The target was small ribosomal subunit protein bS20 from the PVC group.

Target sequence: MAEEKSEKNKKTRRPSPLKRDIQDERRRLHNKQFRSRVRTTIRVLQEALQASDKAKHTEMLSELFSLMDKGVKTGVFKQNKADRTKSRFAKTA

Starting nanobody, numbered sequentially along the chain: QVQLVESGGGSVQAGGSLRLSCAASGQTDDITILGWFRQAPGKEREGVAALITLGDVPYYADSVKGRFTVSLDNAKNTVYLQMNSLKPEDTALYYCAAIELGIKYLFRPSNYAYWGQGTQVTVSA

Modelled complex:
């Protein structure tokens, strides 16, 4: 009886509540840290603009695009959000 | 097109607080920067605070740092300016403004495509 149920449970077994809590916290922390990197990149980008440092501005814009792409790969953003963000922040009005 | 409507202005004694609101409507998806400007009688319009919408990154004029806080409520498309420790020299007509697309100098009025009608803040001694 017990041996038959253990084999049937391998892919349908739900994680324990404690295991889910750990996974939820890791994802929450990852998303928070990723968003903090985005904020830092934006601040340096704006500082480069105010200092008229075109080389640094270009470098930090490239870094922002790389972060948007990483956000898609790690599930923080959907592709459409990343693409719209790049388009919005690359253009001049 | 974007419409901006300010509210929350009024009269207060020095040391008091006010919170200004700016409701944005229309095609707001392309807004990259939301700014607060003010103009006192006989003076040029000057930047007060600005927010870069990606990451909600705030910037402040030196004269208001530590006293004013800018924030954004995305669900309501509303930007706020919390003004604490108000001084008589903060008396001015306060404007909300928006930039579509790109990152530009934050406190240059000519960079802003959309402007509200303004809300008066009066701080008495």
């Amino acid at each position: 009886m017990a041996e038959e149920k253990s084999e049937k449970n391998k892919k349908t077994r739900r994680p324990s509540p404690l295991k889910r809590d750990i996974q939820d916290e890791r994802r929450r922390l990852h998303n928070k840290q990723f968003r903090s990197r985005v904020r830092t990149t934006i601040r340096v980008l704006q500082e480069a603009l105010q200092a008229s440092d075109k080389a640094k501005h270009t470098e930090m814009l490239s870094e922002l695009f790389s972060l948007m792409d990483k956000g898609v790969k790690t599930g923080v953003f959907k592709q459409n959000k990343a693409d719209r963000t790049k388009s919005r922040f690359a253009k001049t009005a | 097109q974007v419409q901006l409507v300010e509210s929350g202005g009024g009269s207060v004694q020095a040391g008091g607080s006010l919170r200004l609101s700016c409701a944005a409507s229309g095609q707001t998806d392309d807004i990259t920067i939301l700014g607060w400007f003010r103009q006192a009688p006989g003076k040029e319009r000057e930047g007060v605070a600005a927010l870069i919408t990606l990451g909600d990154v705030p910037y402040y004029a030196d004269s208001v740092k530590g006293r004013f806080t800018v924030s954004l409520d995305n669900a309501k498309n509303t930007v706020y300016l919390q003004m604490n420790s108000l001084k008589p020299e903060d008396t001015a007509l306060y404007y909300c403004a928006a930039i579509e697309l790109g990152i530009k100098y934050l406190f240059r009025p000519s960079n802003y495509a959309y402007w509200g009608q303004g809300t008066q803040v009066t701080v008495s001694a």

All structures and binding effects described here came from computation, not from measurement.

The K104Y mutant, in the nanobody's CDR3, was a poorer predicted binder than the starting design. K104 had hydrogen-bonded to target Q46 through its backbone and to the backbone of target A93 through its side chain. The mutant could not be placed reliably on the target. A rigid ring may be a poor substitute for lysine's flexible reach, and the starting sequence remained the working design.

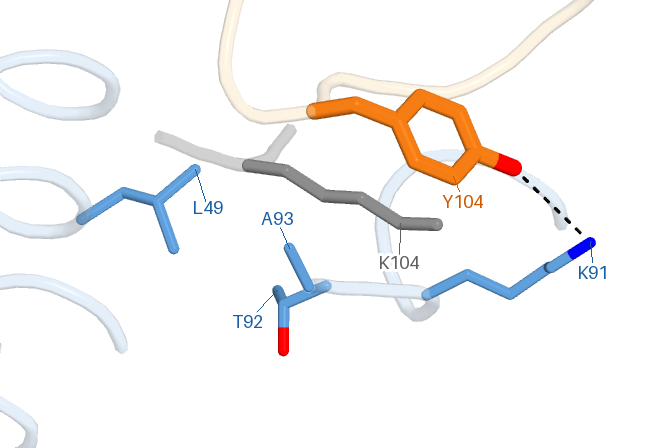
K104Y is shown with the old side chain in gray, the new one in orange, and target L49, K91, T92 and A93 in blue. Here and below, any dashes link polar atoms that lie close in one sampled model; the text goes by what most predictions agree on, which may be fewer bonds.

T32I, in CDR1, was predicted to be tolerated, scoring about level with the working design. Isoleucine lay against target R88 and F89 as threonine had, probably because both are compact and β-branched. Small gains and losses elsewhere, including a new salt bridge from binder D30 to target R84, brought no net benefit, so T32 stayed.

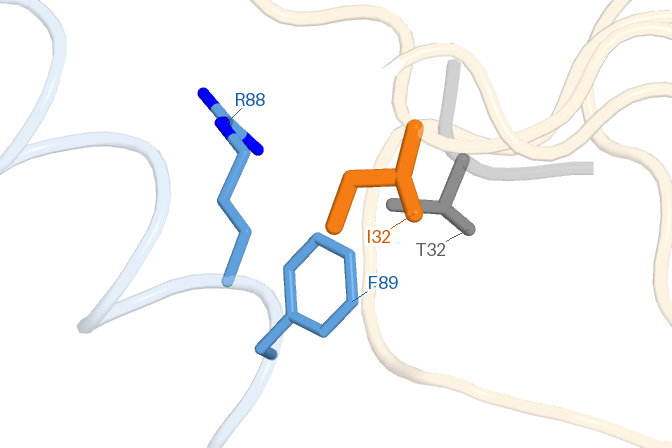
T32I is shown beside target R88 and F89.

K104F scored below the working design and was dropped. The lysine's hydrogen bonds to target Q46 and A93 gave way to an uncertain binding mode. With or without a hydroxyl, an aromatic ring seemed unable to stand in for the long, charged side chain.

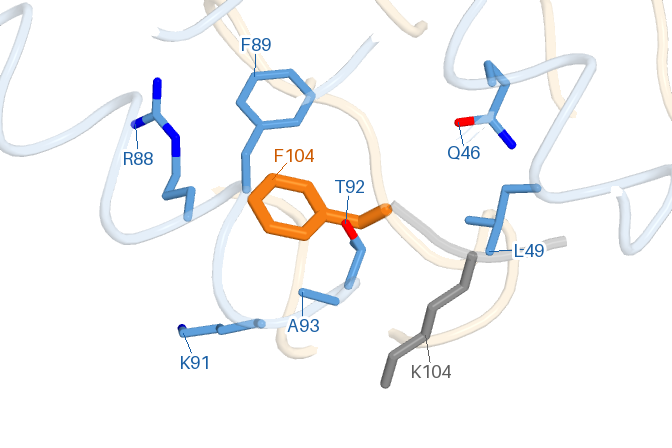
K104F is shown with target Q46, L49, R88, F89, K91, T92 and A93.

The CDR3 swap L101Q was predicted to stabilize the complex and entered the working design. Leucine had rested against target R88 and K91, whereas glutamine kept only K91. Hydrogen bonds from binder K104 to target Q46 and binder Y105 to target S52 also disappeared, so the contacts did not explain the gain. A polar side chain may simply suit these charged surroundings better.

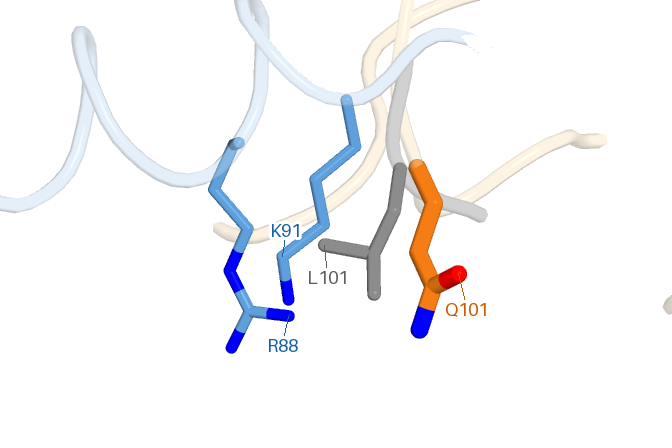
L101Q is shown beside target R88 and K91.

I103V gave a poorer predicted binder and was not kept. In CDR3, I103 had nestled against target L45 and F89, but no dependable pose emerged with valine. Being one carbon shorter, it may have fallen short of this hydrophobic patch.

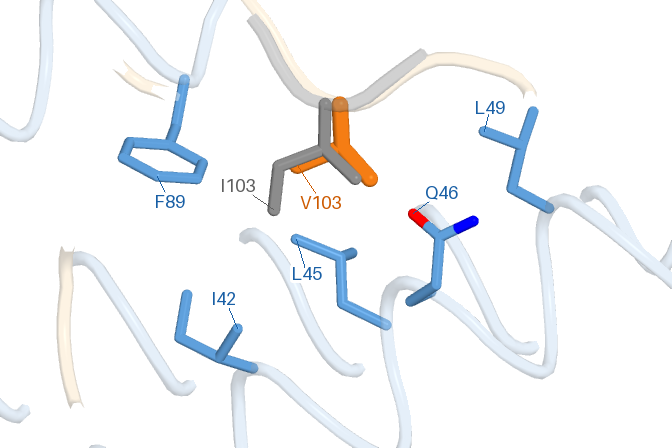
I103V is shown among target I42, L45, Q46, L49 and F89.

L54I, in CDR2, was predicted to be highly damaging, and leucine stayed. L54 had sat in a largely hydrophobic pocket formed by target V38, I42, L64, T85 and F89. The mutant's position on the target was uncertain. Isoleucine has the same size as leucine but branches closer to the backbone, which suggested that the pocket selects for shape as well as hydrophobicity.

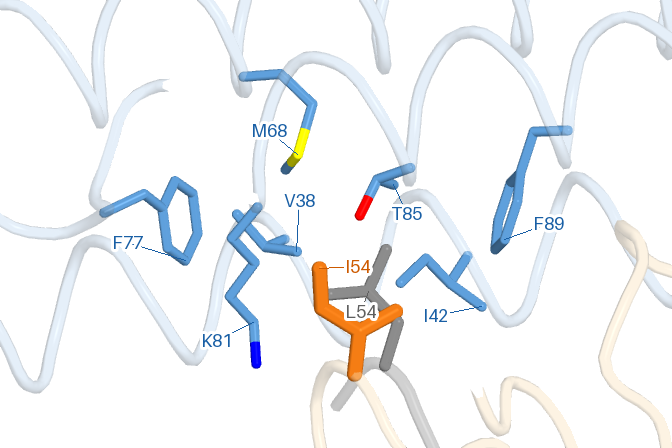
L54I is shown among target V38, I42, M68, F77, K81, T85 and F89.

The CDR2 double mutant L54S/Y59E scored far below the working design and was discarded. L54 had filled the target's hydrophobic pocket and Y59 had leaned on target Q46; after the swaps there was no convincing complex. A small, polar serine would leave the pocket empty, and glutamate lacks tyrosine's flat face, but the two effects could not be separated.

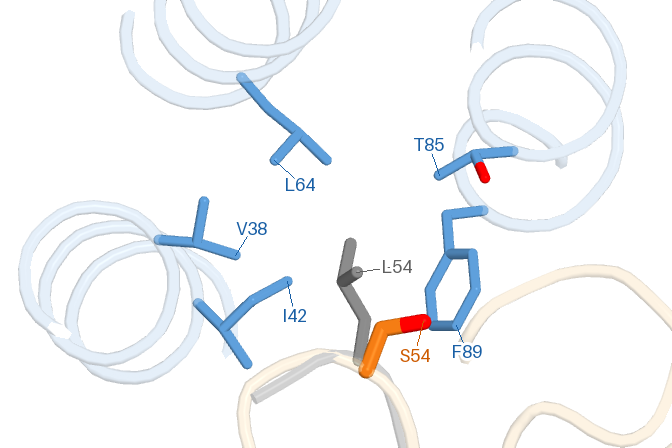
L54S is shown with target V38, I42, L64, T85 and F89, with the mutant laid onto the earlier design's pose.

V57F was predicted to destabilize the complex severely and was left out. This CDR2 valine had fitted against target R39, I42 and R43, along one face of a helix. The phenylalanine mutant found no settled placement, perhaps because the ring was too large for such a close approach.

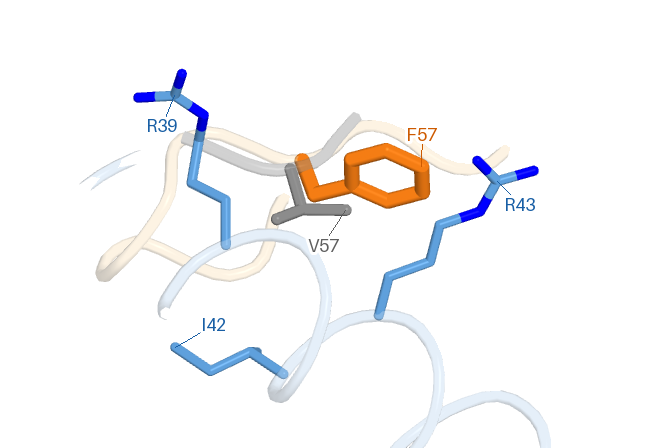
V57F is shown beside target R39, I42 and R43.

With T32A, the nanobody was a poorer predicted binder, so threonine was retained. T32 had touched target R88 and F89, while the alanine mutant had no trustworthy pose. Since isoleucine had been tolerated, the likely problem was lost bulk more than the missing hydroxyl.

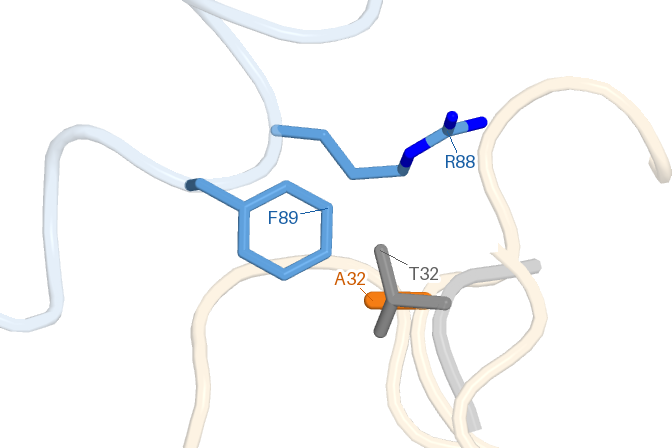
T32A is shown beside target R88 and F89.

P58K/Q101R scored above the working design and replaced it. In CDR2, proline had only grazed target R43, and lysine made no consistent contact. In CDR3, glutamine's contact with target K91 gave way to light brushes between the arginine and target S87, R88 and K91. These contacts offered little explanation, and neither swap could be credited individually from this mutant.

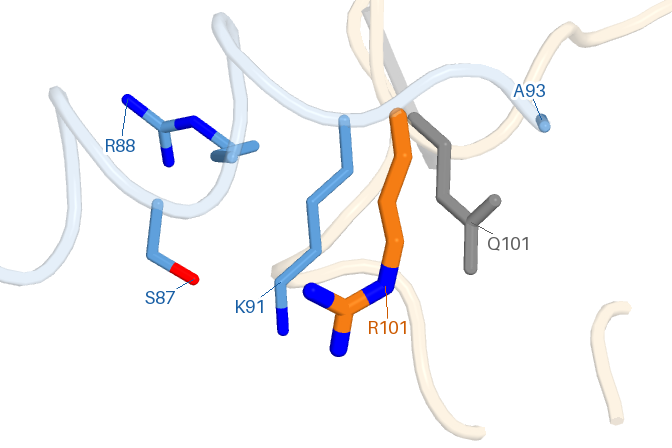
Q101R is shown with target S87, R88, K91 and A93.

I103V, made on this updated background, was predicted to be highly damaging and was again rejected. I103 had been lying against target L45, Q46 and F89, and shortening it once more left the binding mode unresolved. The repeat supported the idea that isoleucine's extra reach mattered here.

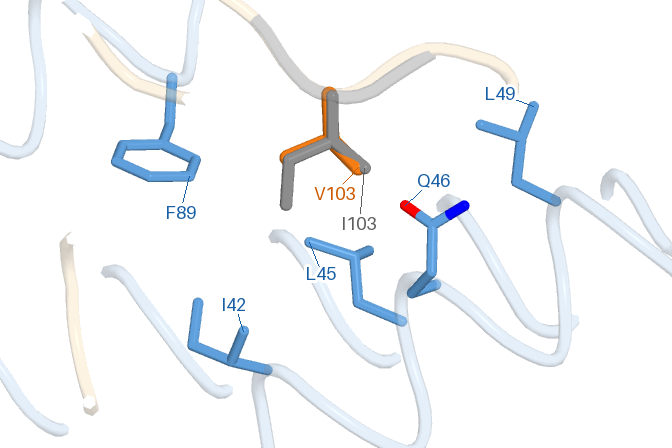
I103V is shown with target I42, L45, Q46, L49 and F89.

The V57Y mutant was a much poorer predicted binder, and V57 stayed. Valine's snug fit against target R39, I42 and R43 was replaced by no reliable arrangement. Tyrosine can in principle hydrogen-bond to arginine, but as with phenylalanine, its bulk probably counted against it.

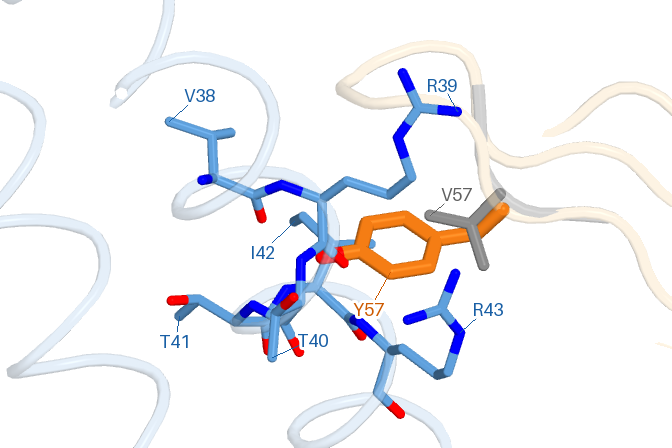
V57Y is shown with target V38 through R43, with the mutant laid onto the earlier design's pose.

G102Y, in CDR3, was predicted to be strongly advantageous and joined the working design. Glycine had offered only backbone hydrogen bonds, to the backbones of target R88 and K91. Tyrosine settled against target L45, L49 and F89, hydrogen-bonded to target Q46, and paired its backbone with that of target A93. The ring probably helped by covering hydrophobic surface that glycine could not reach.

The surrounding interface shifted too. Binder D30 gained a salt bridge to target R88, and binder L54 reached target M68 and F77. Binder D29 lost its backbone hydrogen bond to R88, T32 stopped resting against that arginine, and binder I52 left target Q46.

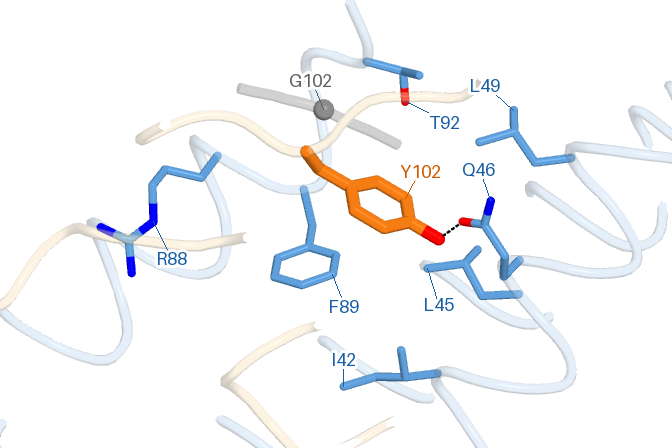
G102Y is shown among target I42, L45, Q46, L49, R88, F89 and T92.

R101L scored far below the working design and was not adopted. Arginine had just skimmed target K91 and A93, and leucine made firmer contact with A93. However, binder T32 and I52 both came away from target F89, and binder K104 lost a backbone hydrogen bond to A93. As in the starting design, leucine appeared less suitable than a polar residue at this position.

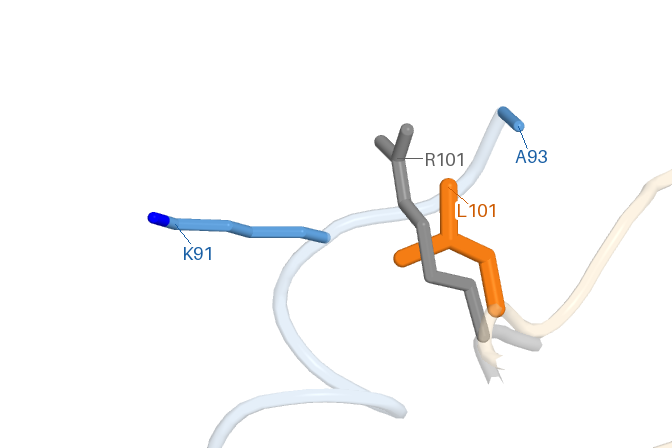
R101L is shown beside target K91 and A93.

The T32F swap was predicted to destabilize the complex greatly, leaving the working design unchanged. Threonine had been hydrogen-bonding to target R88 and touching target F89. Phenylalanine lay against both but lost the hydrogen bond, while binder I52 and L54 lost F89 and binder L106 lost target Q46. The ring may have crowded a site that suited only medium-sized side chains.

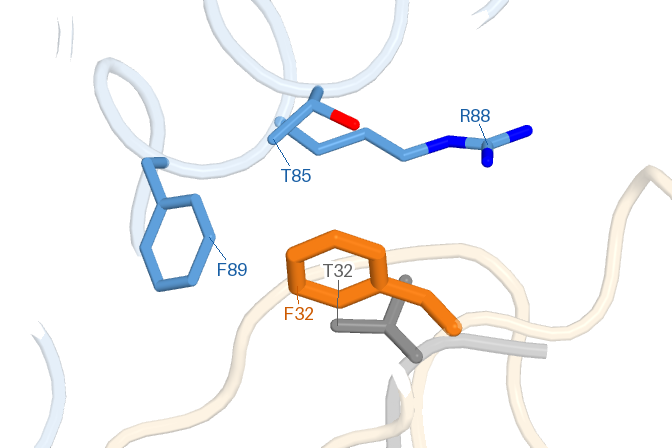
T32F is shown with target T85, R88 and F89.

R101Q made a better predicted binder and was carried forward. Glutamine had no lasting contact with the target, where arginine had faintly touched target K91 and A93. Binder I52 and I103 gained contacts with target Q46, the latter a backbone hydrogen bond, and binder Y102 met target R88. Binder T32, I52 and L54 lost target F89. A neutral, polar residue may have avoided repulsion from the basic target surface, which hinted that the earlier double mutant owed its gain to P58K, although that swap was never tested alone.

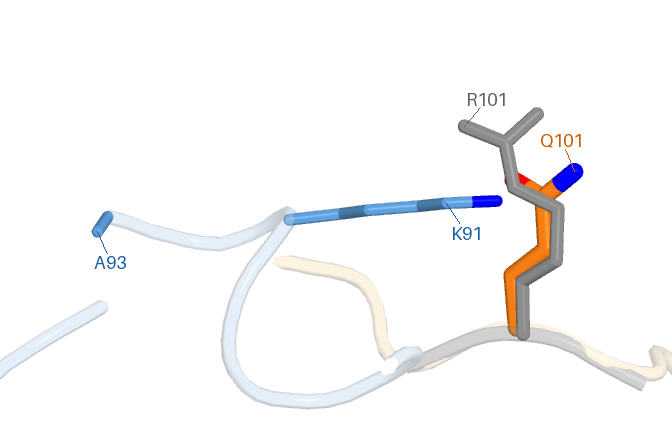
R101Q is shown beside target K91 and A93.

L106A, in CDR3, was predicted to be very damaging and was dropped. Leucine had pressed against target Q46, which alanine no longer held. Binder I103 also lost its backbone hydrogen bond to Q46 and binder Y102 lost target R88, despite a new backbone hydrogen bond from binder K104 to target Q50. L106 probably helped to brace the whole loop.

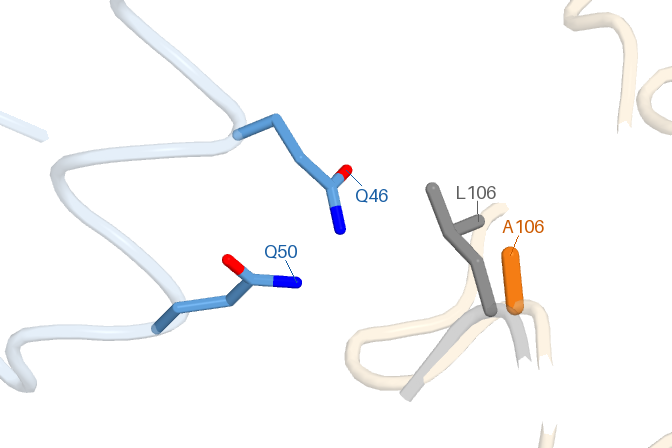
L106A is shown beside target Q46 and Q50.

V57L/Y59W scored far below the working design and was not kept. Valine had contacted target R39, I42 and R43, whereas leucine sat further along the helix, on R43 and E47. Tryptophan kept tyrosine's contact with target Q46 and added Q50. Among other changes, binder L106 lost Q46 and binder D30 lost its backbone hydrogen bond to target R88. The larger side chains may have displaced CDR2, though the effect could not be assigned to either one.

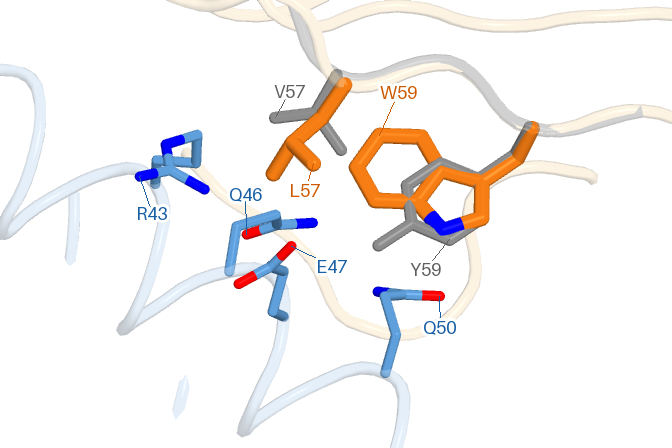
V57L/Y59W is shown with target R43, Q46, E47 and Q50, with the old binder laid onto the new pose.

The reversal Y102G was a much poorer predicted binder, so tyrosine stayed. The ring's contacts with target R88 and F89 gave way to a backbone hydrogen bond with R88. Binder D29 regained its hydrogen bond to R88, but binder D30 lost both its salt bridge and its backbone hydrogen bond there, and binder L54 traded target M68 for L64. This suggested that Y102 supported the wider binding arrangement as well as its own contacts.

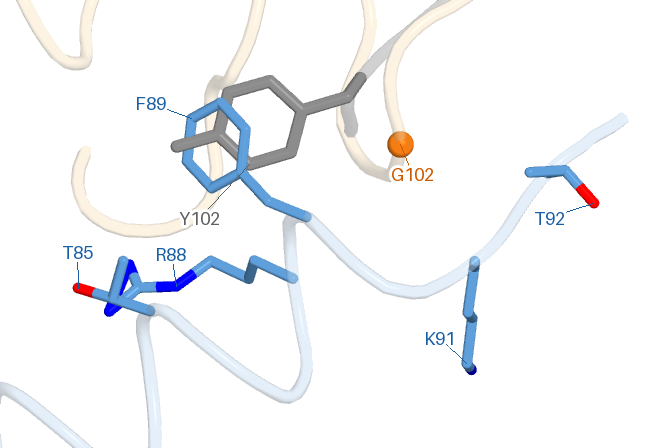
Y102G is shown with target T85, R88, F89, K91 and T92.

The best design overall was the one reached with R101Q. It differed from the start by P58K/L101Q/G102Y, was a far better predicted binder, and had a confidently modelled interface.

Final sequence: QVQLVESGGGSVQAGGSLRLSCAASGQTDDITILGWFRQAPGKEREGVAALITLGDVKYYADSVKGRFTVSLDNAKNTVYLQMNSLKPEDTALYYCAAIEQYIKYLFRPSNYAYWGQGTQVTVSA

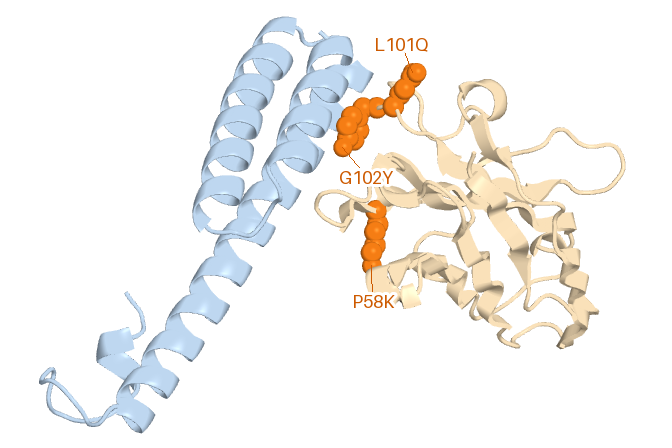
The whole final complex is shown with the target in pale blue, the binder in pale orange, and the side chains that differ from the start as orange spheres.

Against this target, the predictions favored closely fitted hydrophobic side chains surrounded by polar contacts. In CDR2, binder position 54 needed leucine, which in the final model sat among target I42, M68, F77 and T85. Position 57 did best with a small valine against target R39, I42 and R43. Binder I52 and Y59 covered target Q46, with I52 also on I42, and the backbone of binder K58 hydrogen-bonded to R43.

In CDR3, the largest predicted gain came from tyrosine at 102, which ended up against target R88 and F89. Target Q46 was a hub, meeting the side chain of binder L106 and the backbones of binder I103 and K104, while K104 also reached target L49, Q50 and S52. Position 101 did best with neutral, polar glutamine, even without a direct contact. In CDR1, acidic D30 formed salt bridges with target R84 and R88, although it was never varied, and position 32 suited a compact, β-branched residue.

The predictions disfavored aromatic rings at binder positions 32, 57 and 104, smaller side chains at 32, 102, 103 and 106, leucine at 101, and even the conservative change to isoleucine at 54. The preferences at 103 and 104 were tested only before Y102 rearranged the loop's contacts, so they were less certain for the final design.